Reading a minibinder interface one substitution at a time

The target is a CHCC-type zinc finger domain-containing protein from Alphaproteobacteria, and the sequence used may be just one domain of it. The site is formed mostly by strands and neighboring loops, and the minibinder has 76 residues. Every structure and binding effect here is computed rather than measured.

Target: MLECTSLYQNNKGETLEKLPKITNDEGKKRIVISYKKFNCLGASPPHDHPHIYLDMGEKEDIICPYCGTNFEYKA

Starting binder: GPYPPSSMMEIPNLPEDAAEKLVDRSEAAGLDFTADWGPSDSSDDDGTVELDINAKTPEELHGIYEIWKEVKAEAS

Predicted starting complex, target first:
């Protein structure tokens, strides 16, 4: 019998593959978000950079090394 | 440094020859990573793949990113 694990791969790294995807098409220096784990695309396809998984950990901000966007956490 | 705390990235809709160049050059540069080749999201066979890259360190992921920029510039 097959398990429900055939649903999708979103639970490895605790939902890394299902994390919010964020773009910065407007070119803002800073984007405020309500979560600490996300996938930065840089821009909307087809102008996106490689989709990098970012995790602020215990910090309240992080800078994407590909596009330079400063993501700031606010609950 | 400025490197991401994660050592993983995804590159969707990448032409297969570009994906081969990226992997070959990253290996030639001595970077320690794995690359999983997934199907493109197109139902037509358009010669693209998705690469899911897991590097051993964030620094090595950045090295692969620099090679990707070179490969992409050659394709344009």

The site centers on the target's H51–D55 strand, with P50, I62 and Y66 nearby. Each mutant is made from the running best, initially the starting binder, and compared with it.

Mutant 1. Y65→M is predicted to bind far worse. In the binder's second helix, Y65 rests against target P50 and Y66, whereas the methionine mutant has no reliable placement on the target. A flexible chain probably cannot replace a flat ring here.

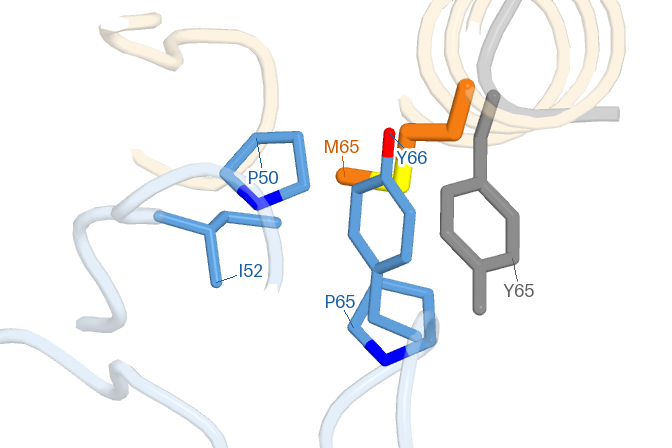
Y65→M near target P50 and Y66, with the old side chain gray, the new one orange and target residues blue. Only one of the repeated predictions is pictured each time, with dashes for its possible hydrogen bonds; a bond that most other predictions lack is treated as absent in the text.

Mutant 2. E10→D makes little difference in silico and is not kept. In the binder's first strand, E10 forms a backbone hydrogen bond with target H51, and also hydrogen-bonds to and leans on target Y53. The shorter aspartate keeps only the backbone bond as the binder repositions, suggesting that the Y53 contacts are dispensable at this stage.

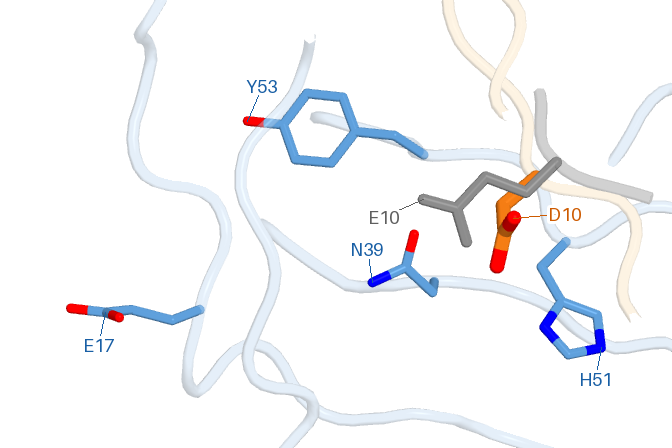
E10→D near target H51 and Y53.

Mutant 3. Together, M9→A and Y65→Q are computed to be strongly unfavorable. First-strand M9 lies against target P50, I52 and Y66, sharing P50 and Y66 with binder Y65. With nonpolar surface stripped from both positions, no convincing complex emerges, though the blame cannot be divided.

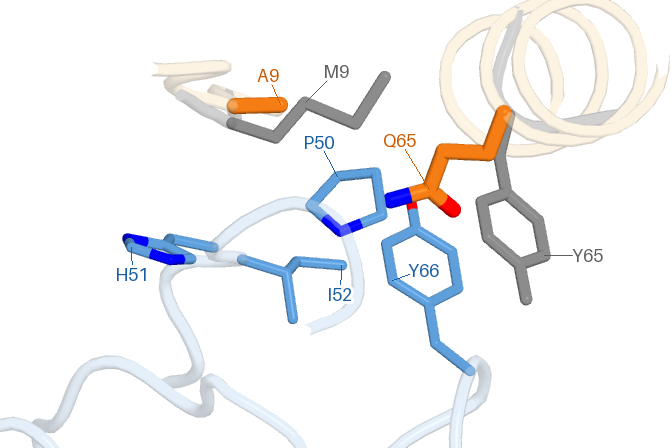
M9→A and Y65→Q near target P50, I52 and Y66.

Mutant 4. L61→F leaves expected affinity about the same, so leucine stays. Either side chain reaches target I52 from the second helix, which suggests some latitude in hydrophobic size. Contacts appear between binder P4 and target I62, and between binder D52 and target Y8, without a clear gain.

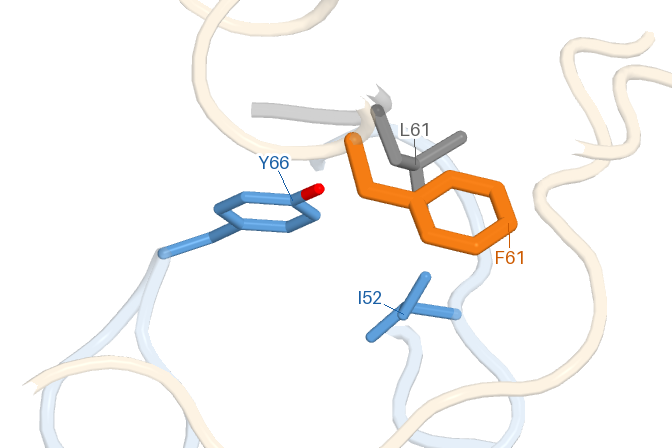
L61→F near target I52 and Y66.

Mutant 5. Y65→F underperforms badly in silico. Phenylalanine retains the ring that meets target P50 and Y66, yet the binding mode becomes uncertain. The missing hydroxyl seems to matter, although the modelled contacts do not show why.

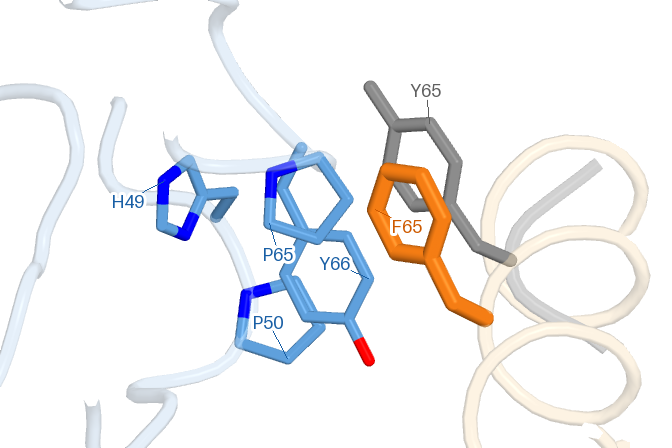
Y65→F near target P50 and Y66.

Mutant 6. N54→K is expected to enhance affinity and becomes the running best. The asparagine, in the binder's third strand, makes no lasting contact, while the longer, positively charged lysine just grazes target S6. So faint a contact hardly explains the gain.

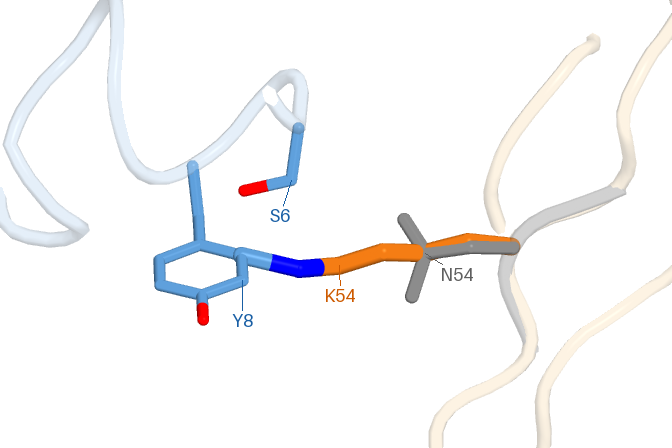
N54→K near target S6 and Y8.

Mutant 7. M8→F is computed to be unfavorable. First-strand M8 nestles against target L16 and Y53 and forms a backbone hydrogen bond with the latter. Phenylalanine preserves both Y53 interactions but loses L16, perhaps because a rigid ring cannot bend toward it.

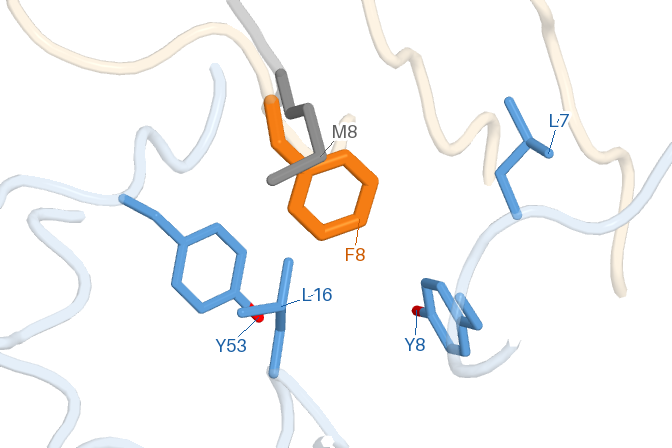
M8→F near target L16 and Y53.

Mutant 8. W68→I is expected to reduce affinity sharply. Tryptophan extends from the second helix to cover target H49 and P50, and with isoleucine the binder finds no dependable position. Proline stacks well against aromatic faces, which a small branched side chain cannot offer.

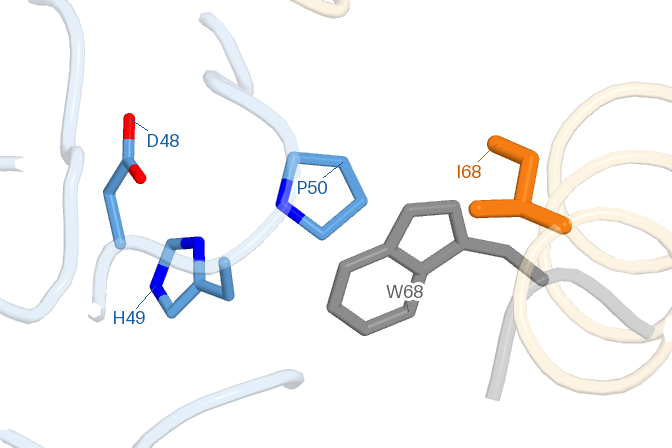
W68→I near target H49 and P50.

Mutant 9. With Y65→A, the binder is predicted to bind much worse. Only a methyl group remains where tyrosine met target P50 and Y66, and the complex is no longer modelled with confidence. Like methionine and phenylalanine, alanine apparently lacks something the complete tyrosine supplies.

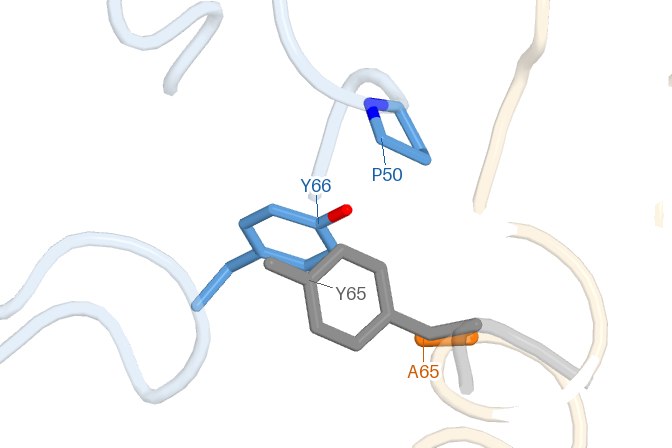
Y65→A near target P50 and Y66.

Mutant 10. P5→N is computed to be roughly neutral and is not carried forward. The binder's loop proline sits against target L54 and I62, while the polar asparagine engages neither and the binder settles differently. These contacts appear to be optional.

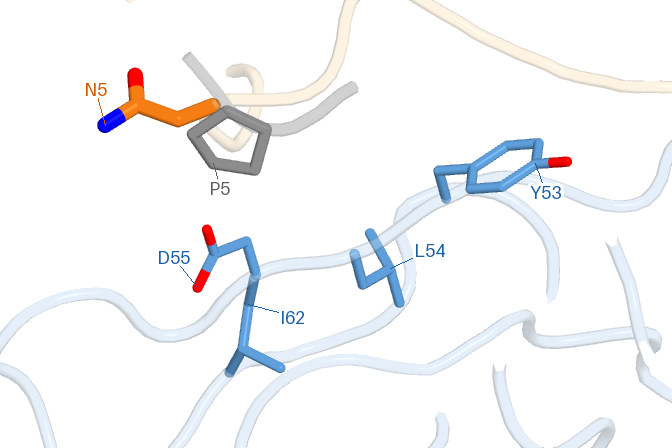
P5→N near target L54 and I62.

Mutant 11. The combination of Y65→W and W68→M underperforms by a wide margin in silico. Both original rings touch target P50, with Y65 also meeting target Y66 and W68 target H49. Enlarging one ring and removing the other leaves no trustworthy arrangement, and either substitution could be responsible.

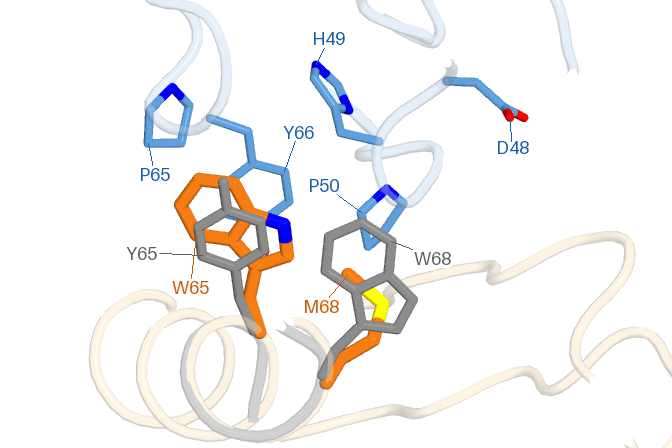
Y65→W and W68→M near target H49, P50 and Y66.

Mutant 12. Y3→S with K72→D is predicted to bind far worse. Binder loop position 3 goes from no persistent contact to brushing target K59, second-helix position 72 loses its light touch on target D48, and the binder moves. Placing a negative charge near D48 may cause repulsion, but that effect is not isolated.

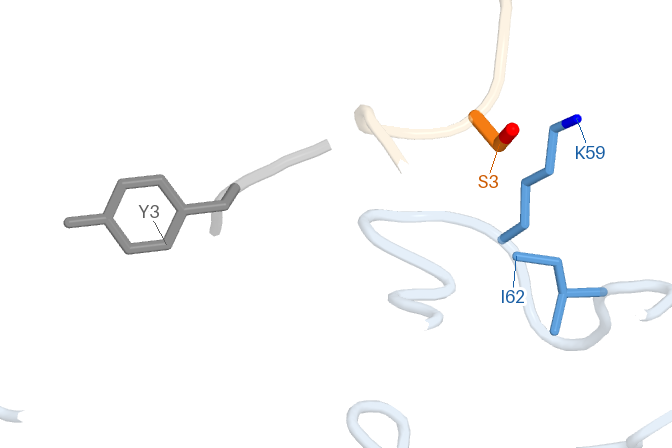
Y3→S near target K59 and I62.

Mutant 13. G38→N outperforms the running best in silico and replaces it. Neither residue at this position in the binder's second strand holds a contact with the target. Replacing a flexible glycine might steady the fold, but the interface offers no explanation.

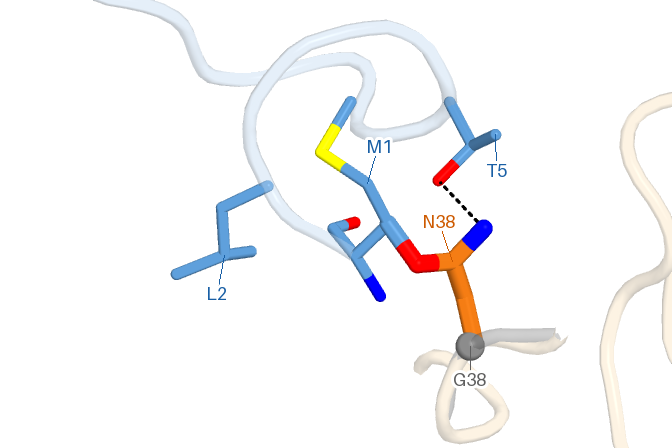
G38→N near target M1, L2 and T5.

Mutant 14. Pairing M8→L with E50→N is expected to reduce affinity greatly. Leucine keeps the contact with target L16 and the backbone bond to target Y53, and also leans on Y53; binder position 50, in the third strand, stays off the target. However, the binder shifts, and its E10 loses both Y53 interactions and the salt bridge it now makes with target K21. Which substitution causes this is unclear.

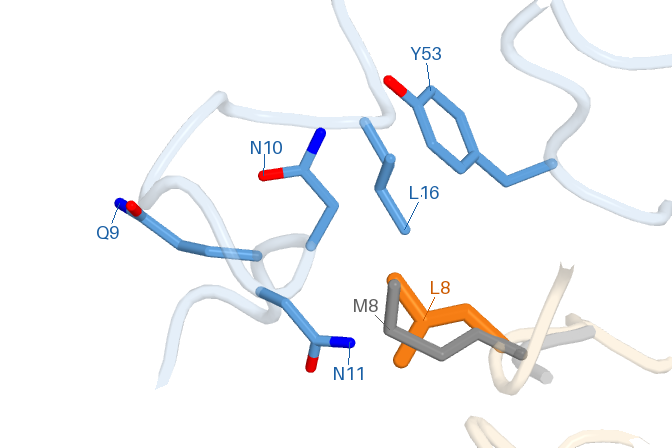
M8→L near target L16 and Y53.

Mutant 15. S7→T is predicted to bind about as well, and serine is retained. This binder loop position has no stable target contact either way, so an extra methyl group has little to act on. Neighboring M8 picks up contact with target Y53, to no evident benefit.

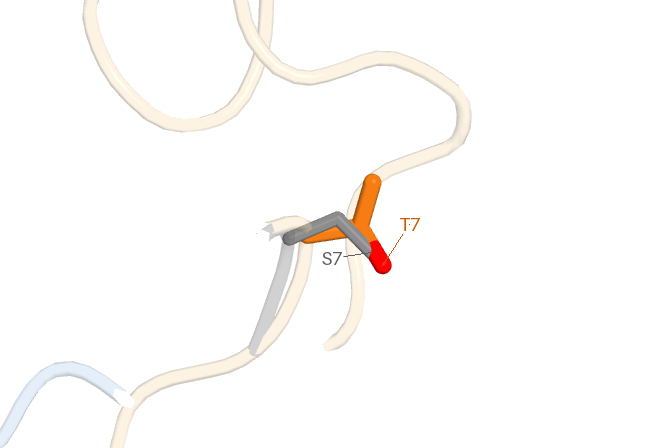
S7→T, with no target residue close enough to be drawn.

Mutant 16. E10→D plus Y65→A is computed to be highly unfavorable. Binder E10 had engaged target K21, H51 and Y53, and binder Y65 target P50 and Y66, but the mutant cannot be placed reliably. Earlier single substitutions point to the lost tyrosine as sufficient cause.

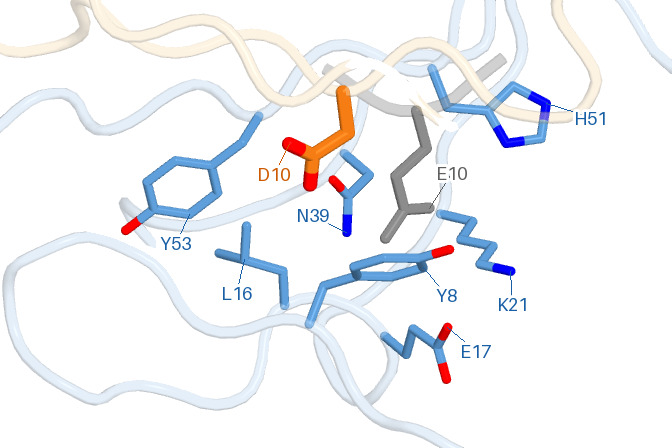
E10→D near target K21, H51 and Y53.

Mutant 17. N38→P with E50→L underperforms severely in silico. Neither binder strand position grips the target before or after, yet the binder moves: its M8 gains target Y53, while its E10 loses target K21 and Y53. Proline can disrupt a strand, but the echo of mutant 14 also suggests an indirect role for binder E50.

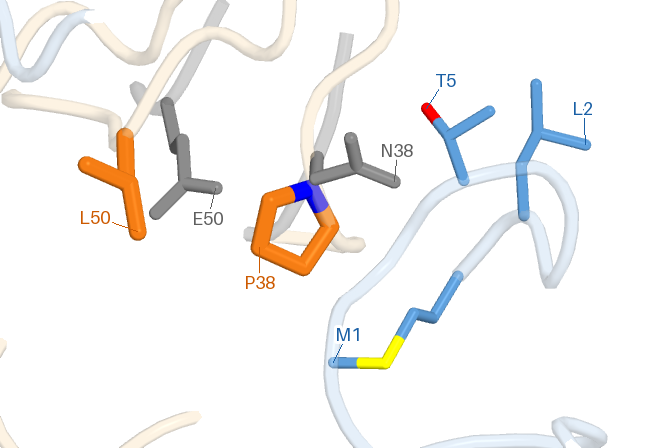
N38→P and E50→L, with target M1, L2 and T5.

Mutant 18. S6→A and A35→V together are predicted to bind better, and both enter the running best. Binder loop residue S6 only skims target I52 and Y53, whereas alanine settles against I52, a nonpolar partner suited to its methyl group. Position 35 remains off the target in the second strand, where valine is generally comfortable. Either or both could account for the gain.

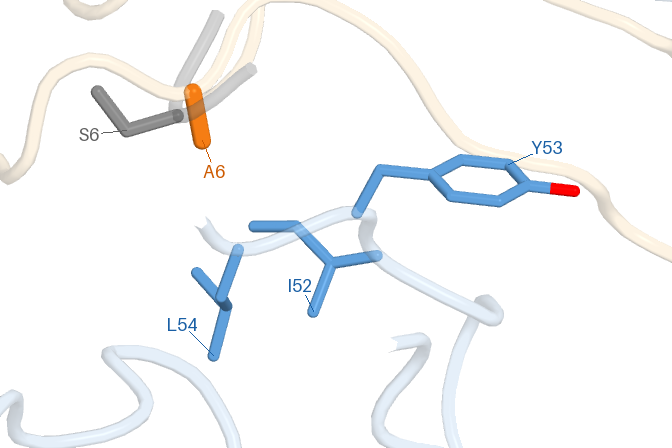
S6→A near target I52 and Y53.

Mutant 19. M9→F is expected to reduce affinity, so methionine stays. Both side chains touch target P50, I52 and Y66, leaving the loss unexplained by contacts alone. Methionine may simply mold to this shared surface better than a rigid ring.

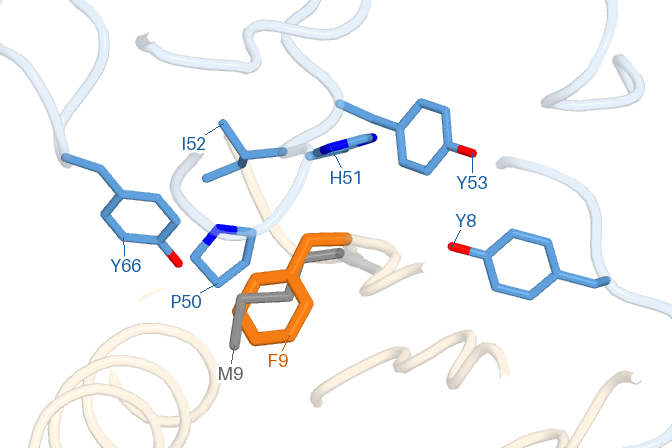
M9→F near target P50, I52 and Y66.

The overall best is mutant 18, carrying S6→A, A35→V, G38→N and N54→K. It is predicted to bind far better than the starting binder, with a confidently modelled interface.

Final binder: GPYPPASMMEIPNLPEDAAEKLVDRSEAAGLDFTVDWNPSDSSDDDGTVELDIKAKTPEELHGIYEIWKEVKAEAS

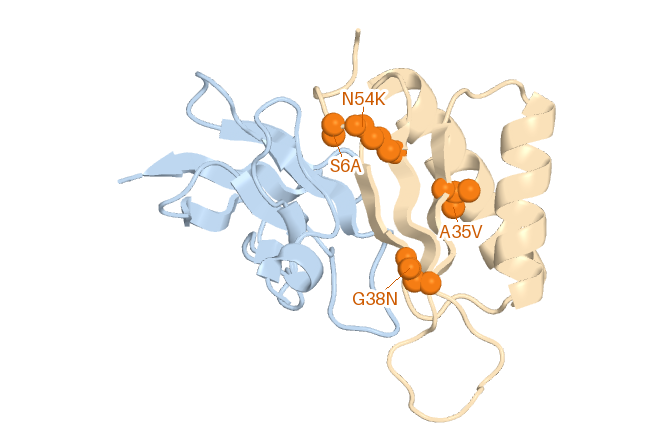
The final complex, with the target pale blue, the binder pale orange and side chains that differ from the start as orange spheres.

The predictions favor a binder that pairs a strand with the target's, through backbone bonds from binder M8 to target Y53 and binder E10 to target H51, and surrounds target P50 with nonpolar and aromatic side chains. On the binder, that means tyrosine at 65 and tryptophan at 68, where every mutant replacing either fares far worse. Flexible methionine is preferred to phenylalanine at 8 and 9. Target I52 accepts leucine or phenylalanine from position 61 and alanine from position 6. Glutamate at 10 reaches target K21 and Y53, although aspartate is tolerated in the starting design.

Away from this core, the predictions favor the binder's K54, N38 and the A6/V35 pair, largely for reasons the contacts leave open, while positions 5 and 7 tolerate the substitutions tried. They argue against disturbing the two helix aromatics and, more tentatively because these are tested only in pairs, against replacing binder E50, putting proline at 38 or bringing an acidic side chain near target D48.